# Minibinder edits against a Ramlibacter DNA-binding response regulator

The target was a DNA-binding response regulator from an unclassified Ramlibacter, possibly a single domain of it.

Target sequence: MAAAGLPAHAAQVSIRIALVDDHTQFRNYLADVLSRQPGLSVVMQAADGVAAAHALNALPPGGLPDVVLMDVDMPRGGGIAATRRIAREHVGLRIIALSMHDDPRLCDAMREAGACAHVLKSEPLPVLLAAVRGSAI

Starting binder sequence: MSAVDRMSISDQFELYKLLKEAEAKSEDYVDPAPVARKYMKLNGIDVNDEEVFDELEEALEEFLR

Co-folded model of the target and the binder:
């Protein structure tokens, strides 16, 4: 009977975040503030949806992030197309849309593409943190 | 609730950019007070509004932690 003392645990898993945003300064800001949060880590960054999809597909098994933050303000409608592709290629991967504008049609399109939440850049950071942690569905 | 928690993501990013500009110009500790005043001036906020100044300074101190 090897009942050592209770482990202080270690079962608290970091939520692994991928950032997809073509605005380099904003992406750096998000990486900085998210990395400071307890239980969160930024494990991948990509400047566009095609690069994001390729990077996700190149990861080893078990190396996938838990959450993708997808900036839908990227040009050429890239956020919707990227979301649809990534959701299809990685079933169960949570994709959170992040956008400047409260546009119900954009919100609906992202949901139909497979996003599980949509956060506005006009909202406070805790709203994004709740979505990342799974509280905002 | 902290001052950072009340700021929109967009507003926090603007403040963050000003802090990073100040850090790039300094070899030493960056004083948050002048960064907060600059943010207020650039955004048309009354620079004598001490409540807003205090909130911005607190937000910057959280970035510096």
């Amino acid at each position: 009977m090897a009942a050592a003392g209770l482990p202080a645990h270690a079962a608290q898993v970091s939520i692994r975040i991928a950032l997809v945003d073509d605005h380099t300064q904003f992406r750096n800001y998000l990486a900085d503030v998210l990395s400071r949060q307890p239980g969160l880590s930024v494990v991948m960054q990509a400047a566009d949806g095609v690069a994001a999809a390729h990077a996700l597909n190149a990861l080893p098994p078990g190396g996938l992030p838990d959450v993708v933050l997808m900036d839908v303000d990227m040009p050429r409608g890239g956020g919707i197309a990227a979301t649809r592709r990534i959701a299809r290629e990685h079933v169960g991967l949570r994709i959170i849309a992040l956008s400047m504008h409260d546009d119900p049609r954009l919100c609906d399109a992202m949901r139909e593409a497979g996003a599980c939440a949509h956060v506005l850049k006009s909202e406070p950071l805790p709203v994004l943190l709740a979505a990342v942690r799974g509280s905002a569905i | 609730m902290s001052a950072v928690d009340r700021m929109s993501i967009s507003d926090q990013f603007e403040l963050y950019k000003l802090l990073k500009e100040a850090e790039a110009k300094s070899e030493d500790y960056v004083d948050p007070a002048p960064v907060a005043r600059k943010y207020m001036k650039l955004n048309g906020i009354d620079v004598n509004d001490e409540e807003v100044f205090d909130e911005l300074e607190e937000a910057l101190e959280e970035f510096l932690r």

All structures and binding outcomes described here were computed, and none was measured experimentally.

## The binder's first helix and the target's Tyr29

Candidate 1 introduced I9L, Q12E and Y16W into the starting design, ranked better and became the baseline. Binder Leu9 stayed against target Lys121, Leu125 and Leu128, trading Phe26 and Pro124 for Tyr29. Binder Glu12 preserved the hydrogen bond to target Tyr29. Binder Trp16 lay against target Asn28 and Tyr29 and hydrogen-bonded to Asp32, as an indole NH can. No edit could be credited individually.

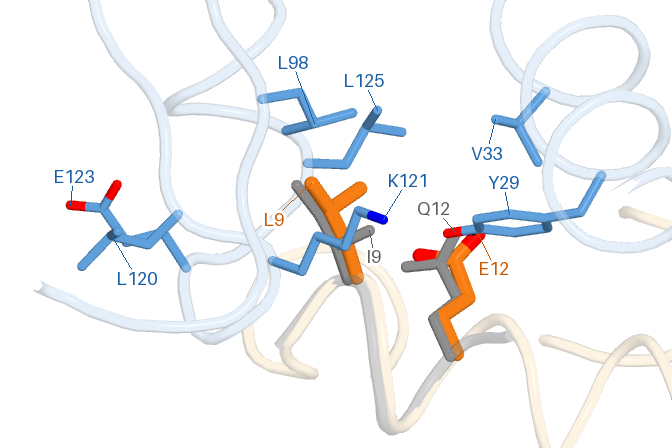
I9L and Q12E, with old side chains in gray, new ones in orange, and target residues including Tyr29, Lys121 and Leu125 in blue. Dashes in these pictures mark polar contacts in a single prediction; the discussion ignores those that don't recur across predictions.

With E12I, K20R and E62A, candidate 2 ranked far worse and was discarded. Binder Ile12 touched target Tyr29 but could not hydrogen-bond to it. Binder Arg20 kept the salt bridge to target Asp32 but approached the positive Arg36, a possible source of repulsion. Binder Ala62 retained a backbone hydrogen bond to that arginine.

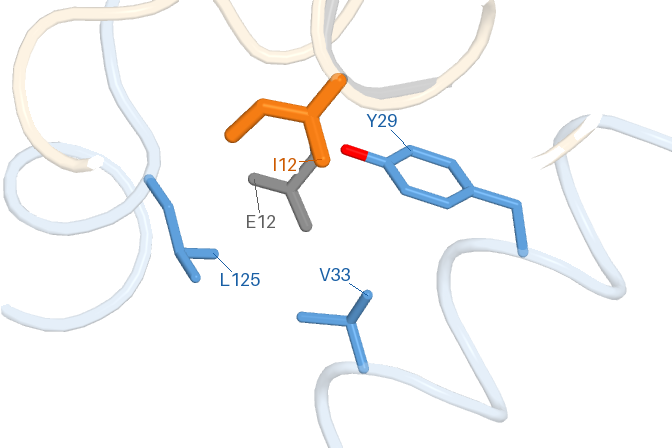
E12I beside target Tyr29, Val33 and Leu125.

D5L and S10T, in candidate 3, were predicted to be neutral, leaving the baseline unchanged. Binder Leu5 gave up a marginal contact with target Pro124 and Pro126. Binder Thr10 kept the main-chain pairing with target Lys121 and packed against Met100 and Lys121, but lost serine's additional hydrogen bond to the Lys121 backbone. Gains and losses may have canceled.

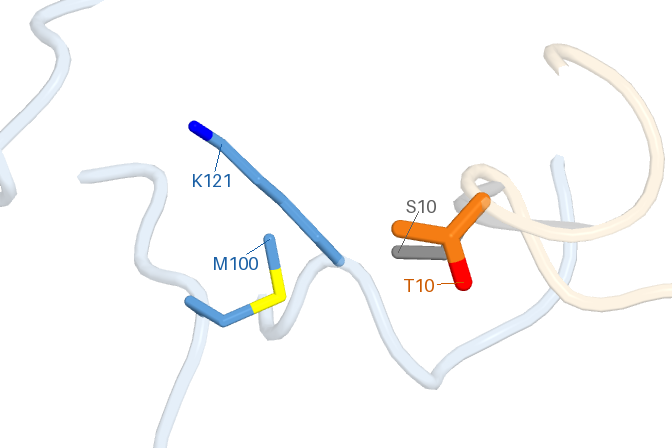
S10T with target Met100 and Lys121.

Candidate 4 carried E12R and F63M, underperformed in silico and was dropped. Binder Arg12 reached target Leu125 but no longer hydrogen-bonded to Tyr29. In the binder's third helix, Met63 lost the contact that the phenyl ring had made with target Val33. Either loss could have contributed.

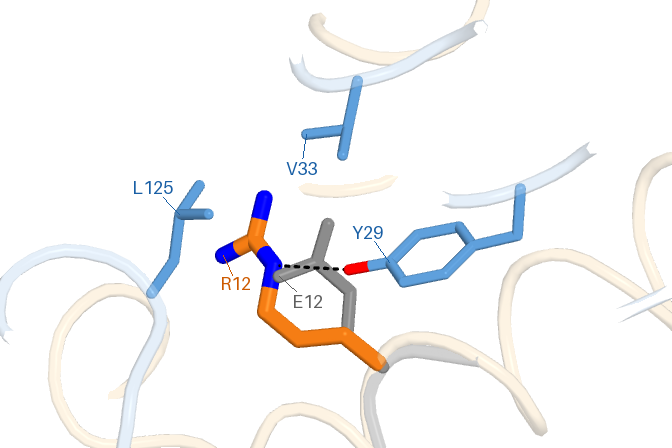
E12R near target Tyr29, Val33 and Leu125.

## The surface around the target's Phe26 and Asp32

Candidate 5 combined E12K, W16L and F63W and was far less likely to bind, by the model, so it was rejected. No reliable complex emerged, leaving the new contacts unknown. Chemically, the binder's Leu16 could not replace tryptophan's hydrogen bond to target Asp32, while Lys12 reversed a charge beside target Tyr29.

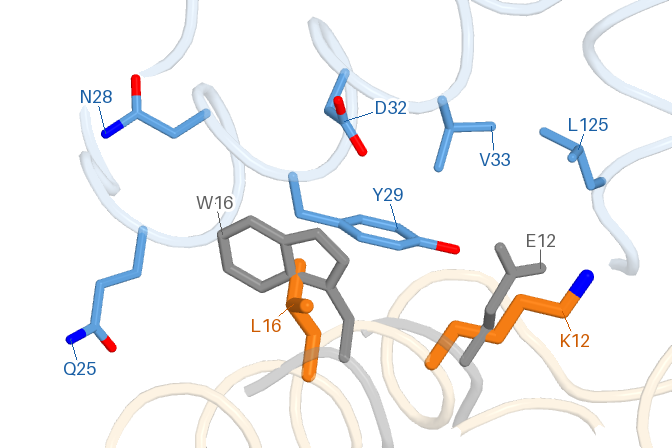
W16L and E12K with target Asn28, Tyr29, Asp32 and Val33.

Predicted affinity decreased with W16Y, E23K and R65Q, and candidate 6 was not retained. Binder Tyr16 still engaged target Tyr29 and hydrogen-bonded to Asp32, but the smaller ring lost Asn28. Binder Lys17 also left target Gln25. Binder positions 23 and 65 had little or no target contact in either design, although their altered charges may have mattered.

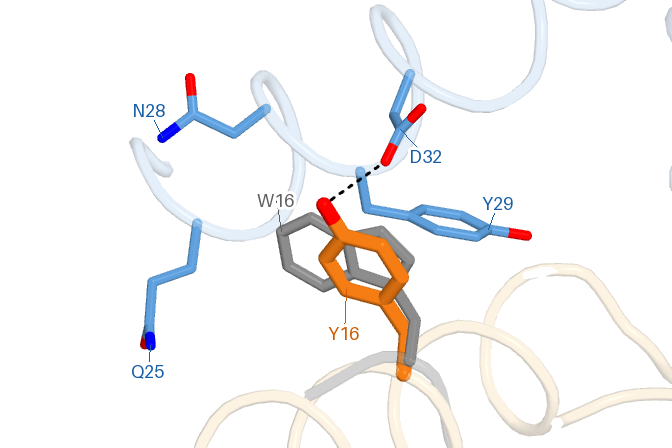
W16Y with target Gln25, Asn28, Tyr29 and Asp32.

W16Q and R65D gave candidate 7 a far worse rank, and the baseline stood. Binder Gln16 contacted only target Tyr29, losing Asn28 and the hydrogen bond to Asp32, which suggested that a flexible amide was a poor substitute for a ring. Binder Asp65 made no stable contact, and nearby Glu62 and Phe63 lost interactions with target Arg36 and Val33, respectively.

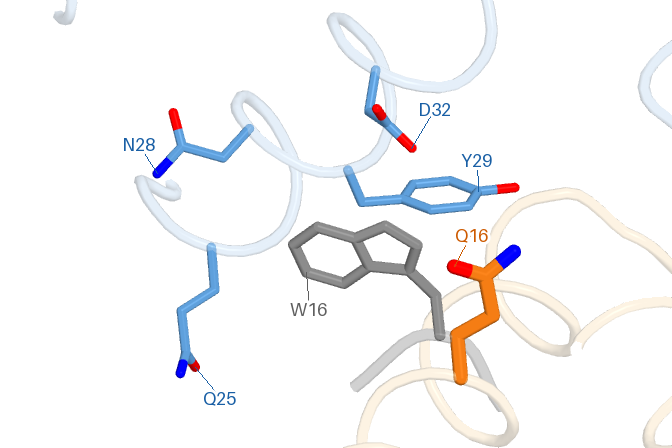
W16Q with target Gln25, Asn28, Tyr29 and Asp32.

Candidate 8, bearing F13Q, F63L and R65L, ranked worse and was set aside. Binder Gln13 kept target Phe26 and Tyr29 but lost His23 and Gln25. Binder Leu63 no longer reached target Val33, and Leu65 only grazed Arg36. Extra packing by binder Leu9 and Trp16 apparently did not compensate for the missing phenyl rings.

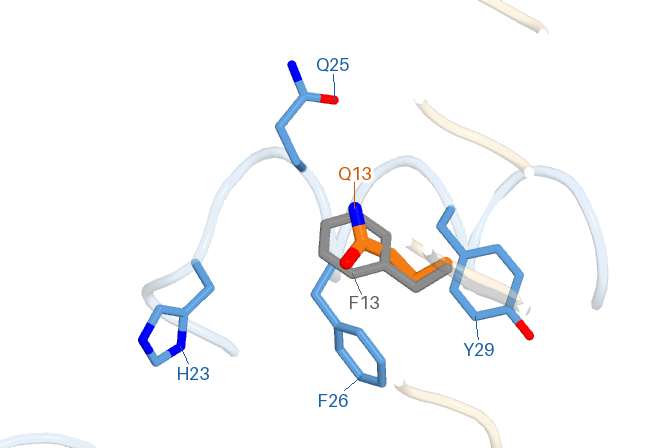
F13Q among target His23, Gln25, Phe26 and Tyr29.

Together, D5K, E12P and R65K were predicted to be strongly deleterious, and candidate 9 was discarded. The model could not place this binder with confidence. Proline lacks a backbone NH and may have distorted the binder's first helix where it met target Tyr29; the other edits affected peripheral loop residues.

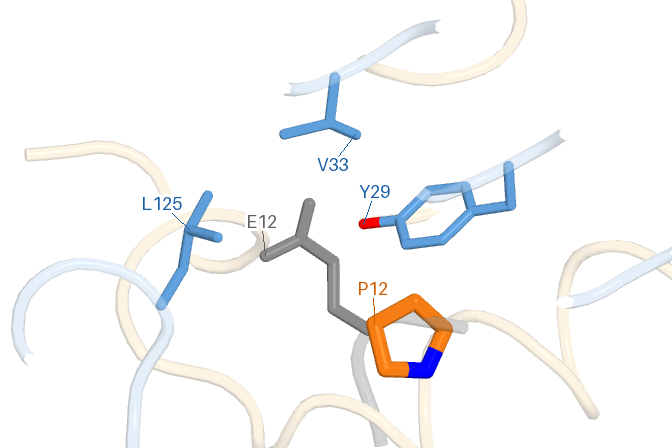
E12P beside target Tyr29, Val33 and Leu125.

For candidate 10, L9R and F13T sharply decreased predicted affinity and were not kept. No dependable pose was obtained. Binder Arg9 would have brought charge to a position that had packed against target Leu125 and Leu128, and binder Thr13 was probably too small to cover target Phe26 and Tyr29.

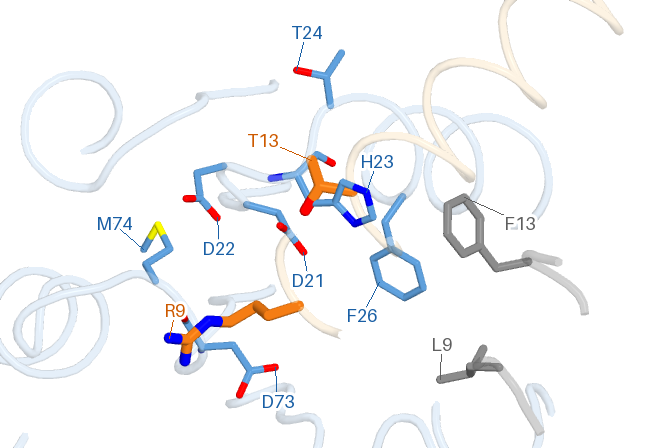
L9R and F13T laid onto the baseline pose, with target residues including Asp22, His23, Phe26 and Asp73.

## The binder's loops and third helix

Candidate 11 added A3F and L19A, outperformed the baseline in silico and replaced it. Neither binder position, one in the N-terminal loop and one in the first helix, contacted the target steadily before or after. Binder Lys17 lost target Gln25, and binder Phe63 lost its backbone hydrogen bond to target Arg36. The contacts did not explain the gain.

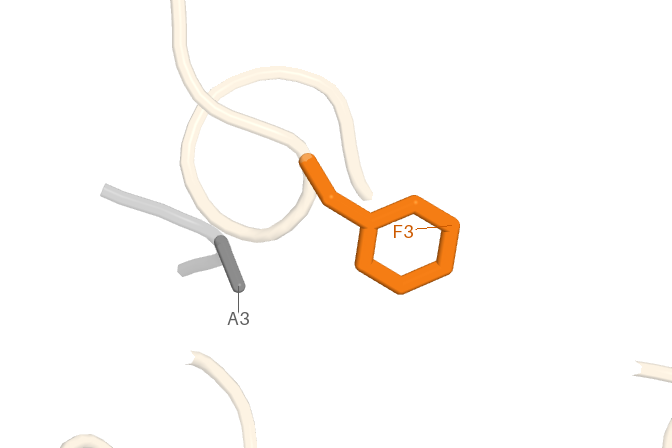
A3F, with no target residue near enough to be drawn.

M7Y and F63D made candidate 12 much less likely to bind, by the model, and were rejected. Its pose was too uncertain to interpret. Binder Met7 had only brushed target residues 123–125, whereas Phe63 had rested against target Val33, a nonpolar surface presumably ill suited to aspartate.

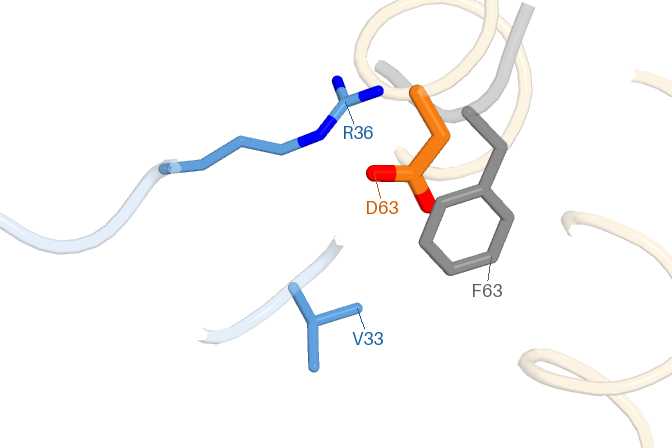
F63D superimposed on the baseline pose, with target Val33 and Arg36.

Candidate 13, with D5L and Y29N, ranked about level with the baseline and was not adopted. Binder Leu5 skimmed target Pro124 and Pro126, as aspartate had. The binder's own Tyr29 lay in a loop without stable target contact, as did its replacement, consistent with tolerance at both positions.

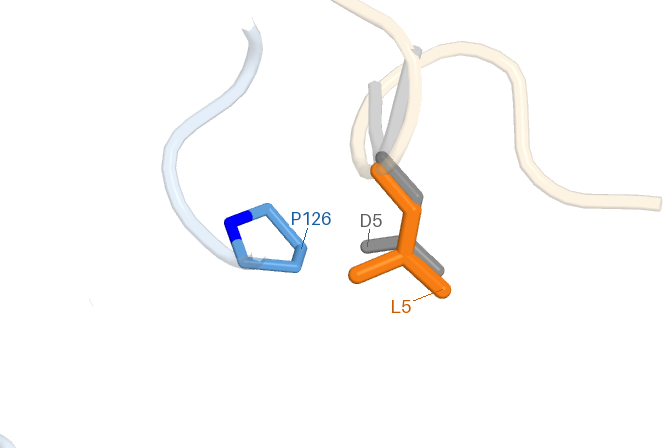
D5L near target Pro126.

## The first helix and the target's Lys121–Leu128 segment

Predicted affinity was essentially unchanged by D5E, E12H and F13H in candidate 14, so the baseline was kept. Binder His12 hydrogen-bonded to target Tyr29, which Glu12 only packed against in this baseline. Binder His13 held target Phe26 and Tyr29 but lost Gln25, and Glu5 remained peripheral. The added bond may have offset reduced packing, which also affected binder Leu9 and Phe63.

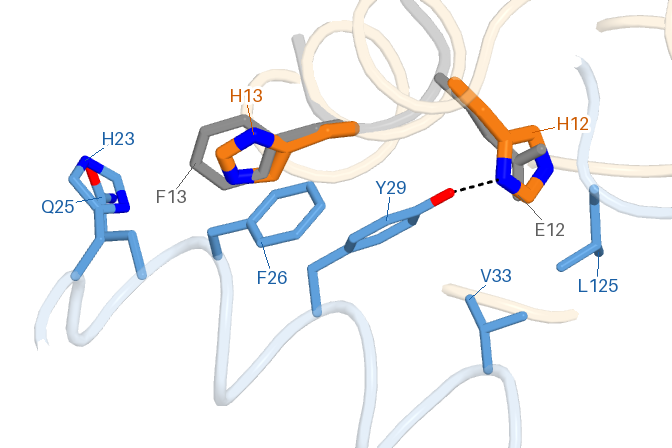
F13H and E12H with target His23, Gln25, Phe26 and Tyr29.

Candidate 15 contained D5Y, L9D and E12M, underperformed severely in silico and was dropped. No credible binding mode was found. Binder Leu9 had nestled against target Tyr29, Pro124, Leu125 and Leu128, so the cost of burying a carboxylate there was a plausible, though not isolated, cause.

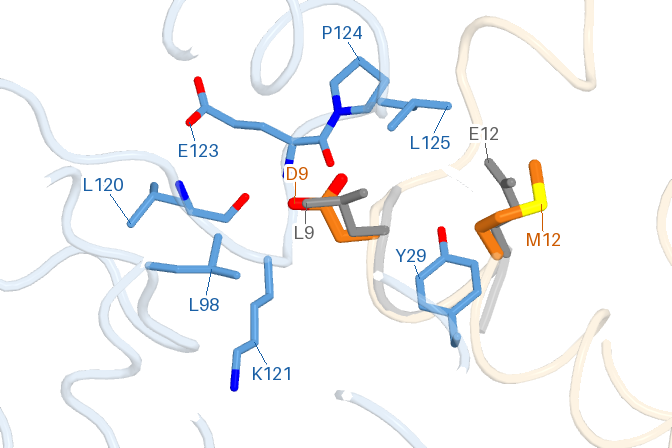
L9D and E12M overlaid on the baseline pose, with target residues including Tyr29, Lys121, Pro124 and Leu125.

The edits S8D, E12D and F63A were predicted to be highly deleterious, and candidate 16 was not carried forward. The complex could not be modelled reliably. Binder Asp8 added charge where serine had touched target Ser122, Asp12 shortened the side chain facing target Tyr29, and Ala63 removed the ring that had met target Val33. Their separate effects remained unresolved.

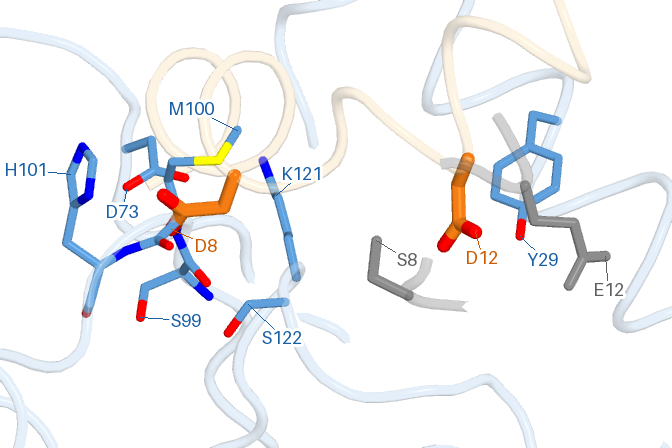
E12D and S8D placed on the baseline pose, with target residues including Tyr29, Lys121 and Ser122.

Candidate 17 combined D5E, M7L and W16Y, ranked about the same and did not displace the baseline. Binder Glu5 and Leu7 stayed marginal. Binder Tyr16 packed against target Tyr29 and Asp32 without tryptophan's hydrogen bond or Asn28 contact. Binder Lys17, Glu62 and Phe63 gained packing against target Gln25, Arg36 and Tyr29, respectively, which perhaps compensated. Tyrosine therefore seemed tolerable here in some contexts.

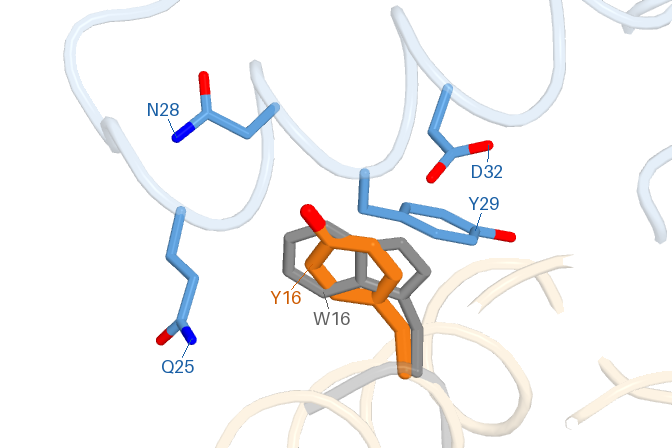
W16Y beside target Gln25, Asn28, Tyr29 and Asp32.

## The complete interface

Candidate 11 was the best design overall. It carried A3F, I9L, Q12E, Y16W and L19A, ranked far better than the starting binder and had a confidently predicted interface.

Final binder sequence: MSFVDRMSLSDEFELWKLAKEAEAKSEDYVDPAPVARKYMKLNGIDVNDEEVFDELEEALEEFLR

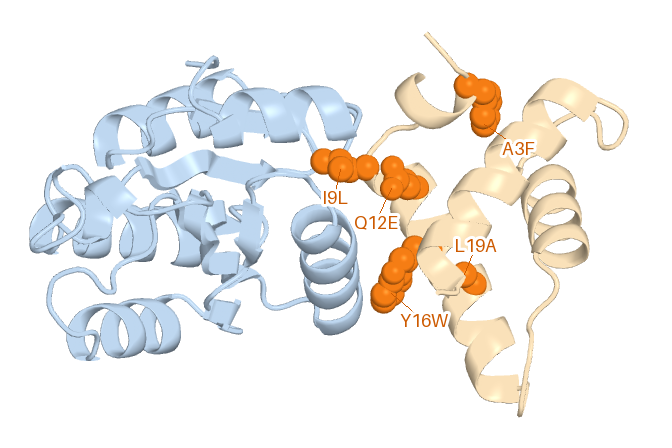
The whole final complex, with the target in pale blue, the binder in pale orange and side chains differing from the start as orange spheres.

Every candidate combined edits, so preferences at single positions remained inferences. The predictions favored an aliphatic residue such as leucine at binder position 9, against target Tyr29, Leu125 and Leu128, with the backbone of binder residues 9 and 10 hydrogen-bonded to the target's Lys121–Glu123 loop. Along the binder's first helix, they favored glutamate or histidine at 12 beside target Tyr29, and phenylalanine, or possibly histidine, at 13 over target Phe26 and Tyr29. Binder position 16 suited an aromatic hydrogen-bond donor, preferably tryptophan, facing target Asp32, which also formed a salt bridge with binder Lys20. In the third helix, the best design paired binder Glu62 with target Arg36 and binder Phe63 with target Val33. Binder position 5 appeared permissive.

The predictions disfavored candidates with charge at binder position 9; proline, aspartate, or basic or aliphatic residues at 12; nonaromatic residues at 13 or 16; or any of the tested replacements for Phe63.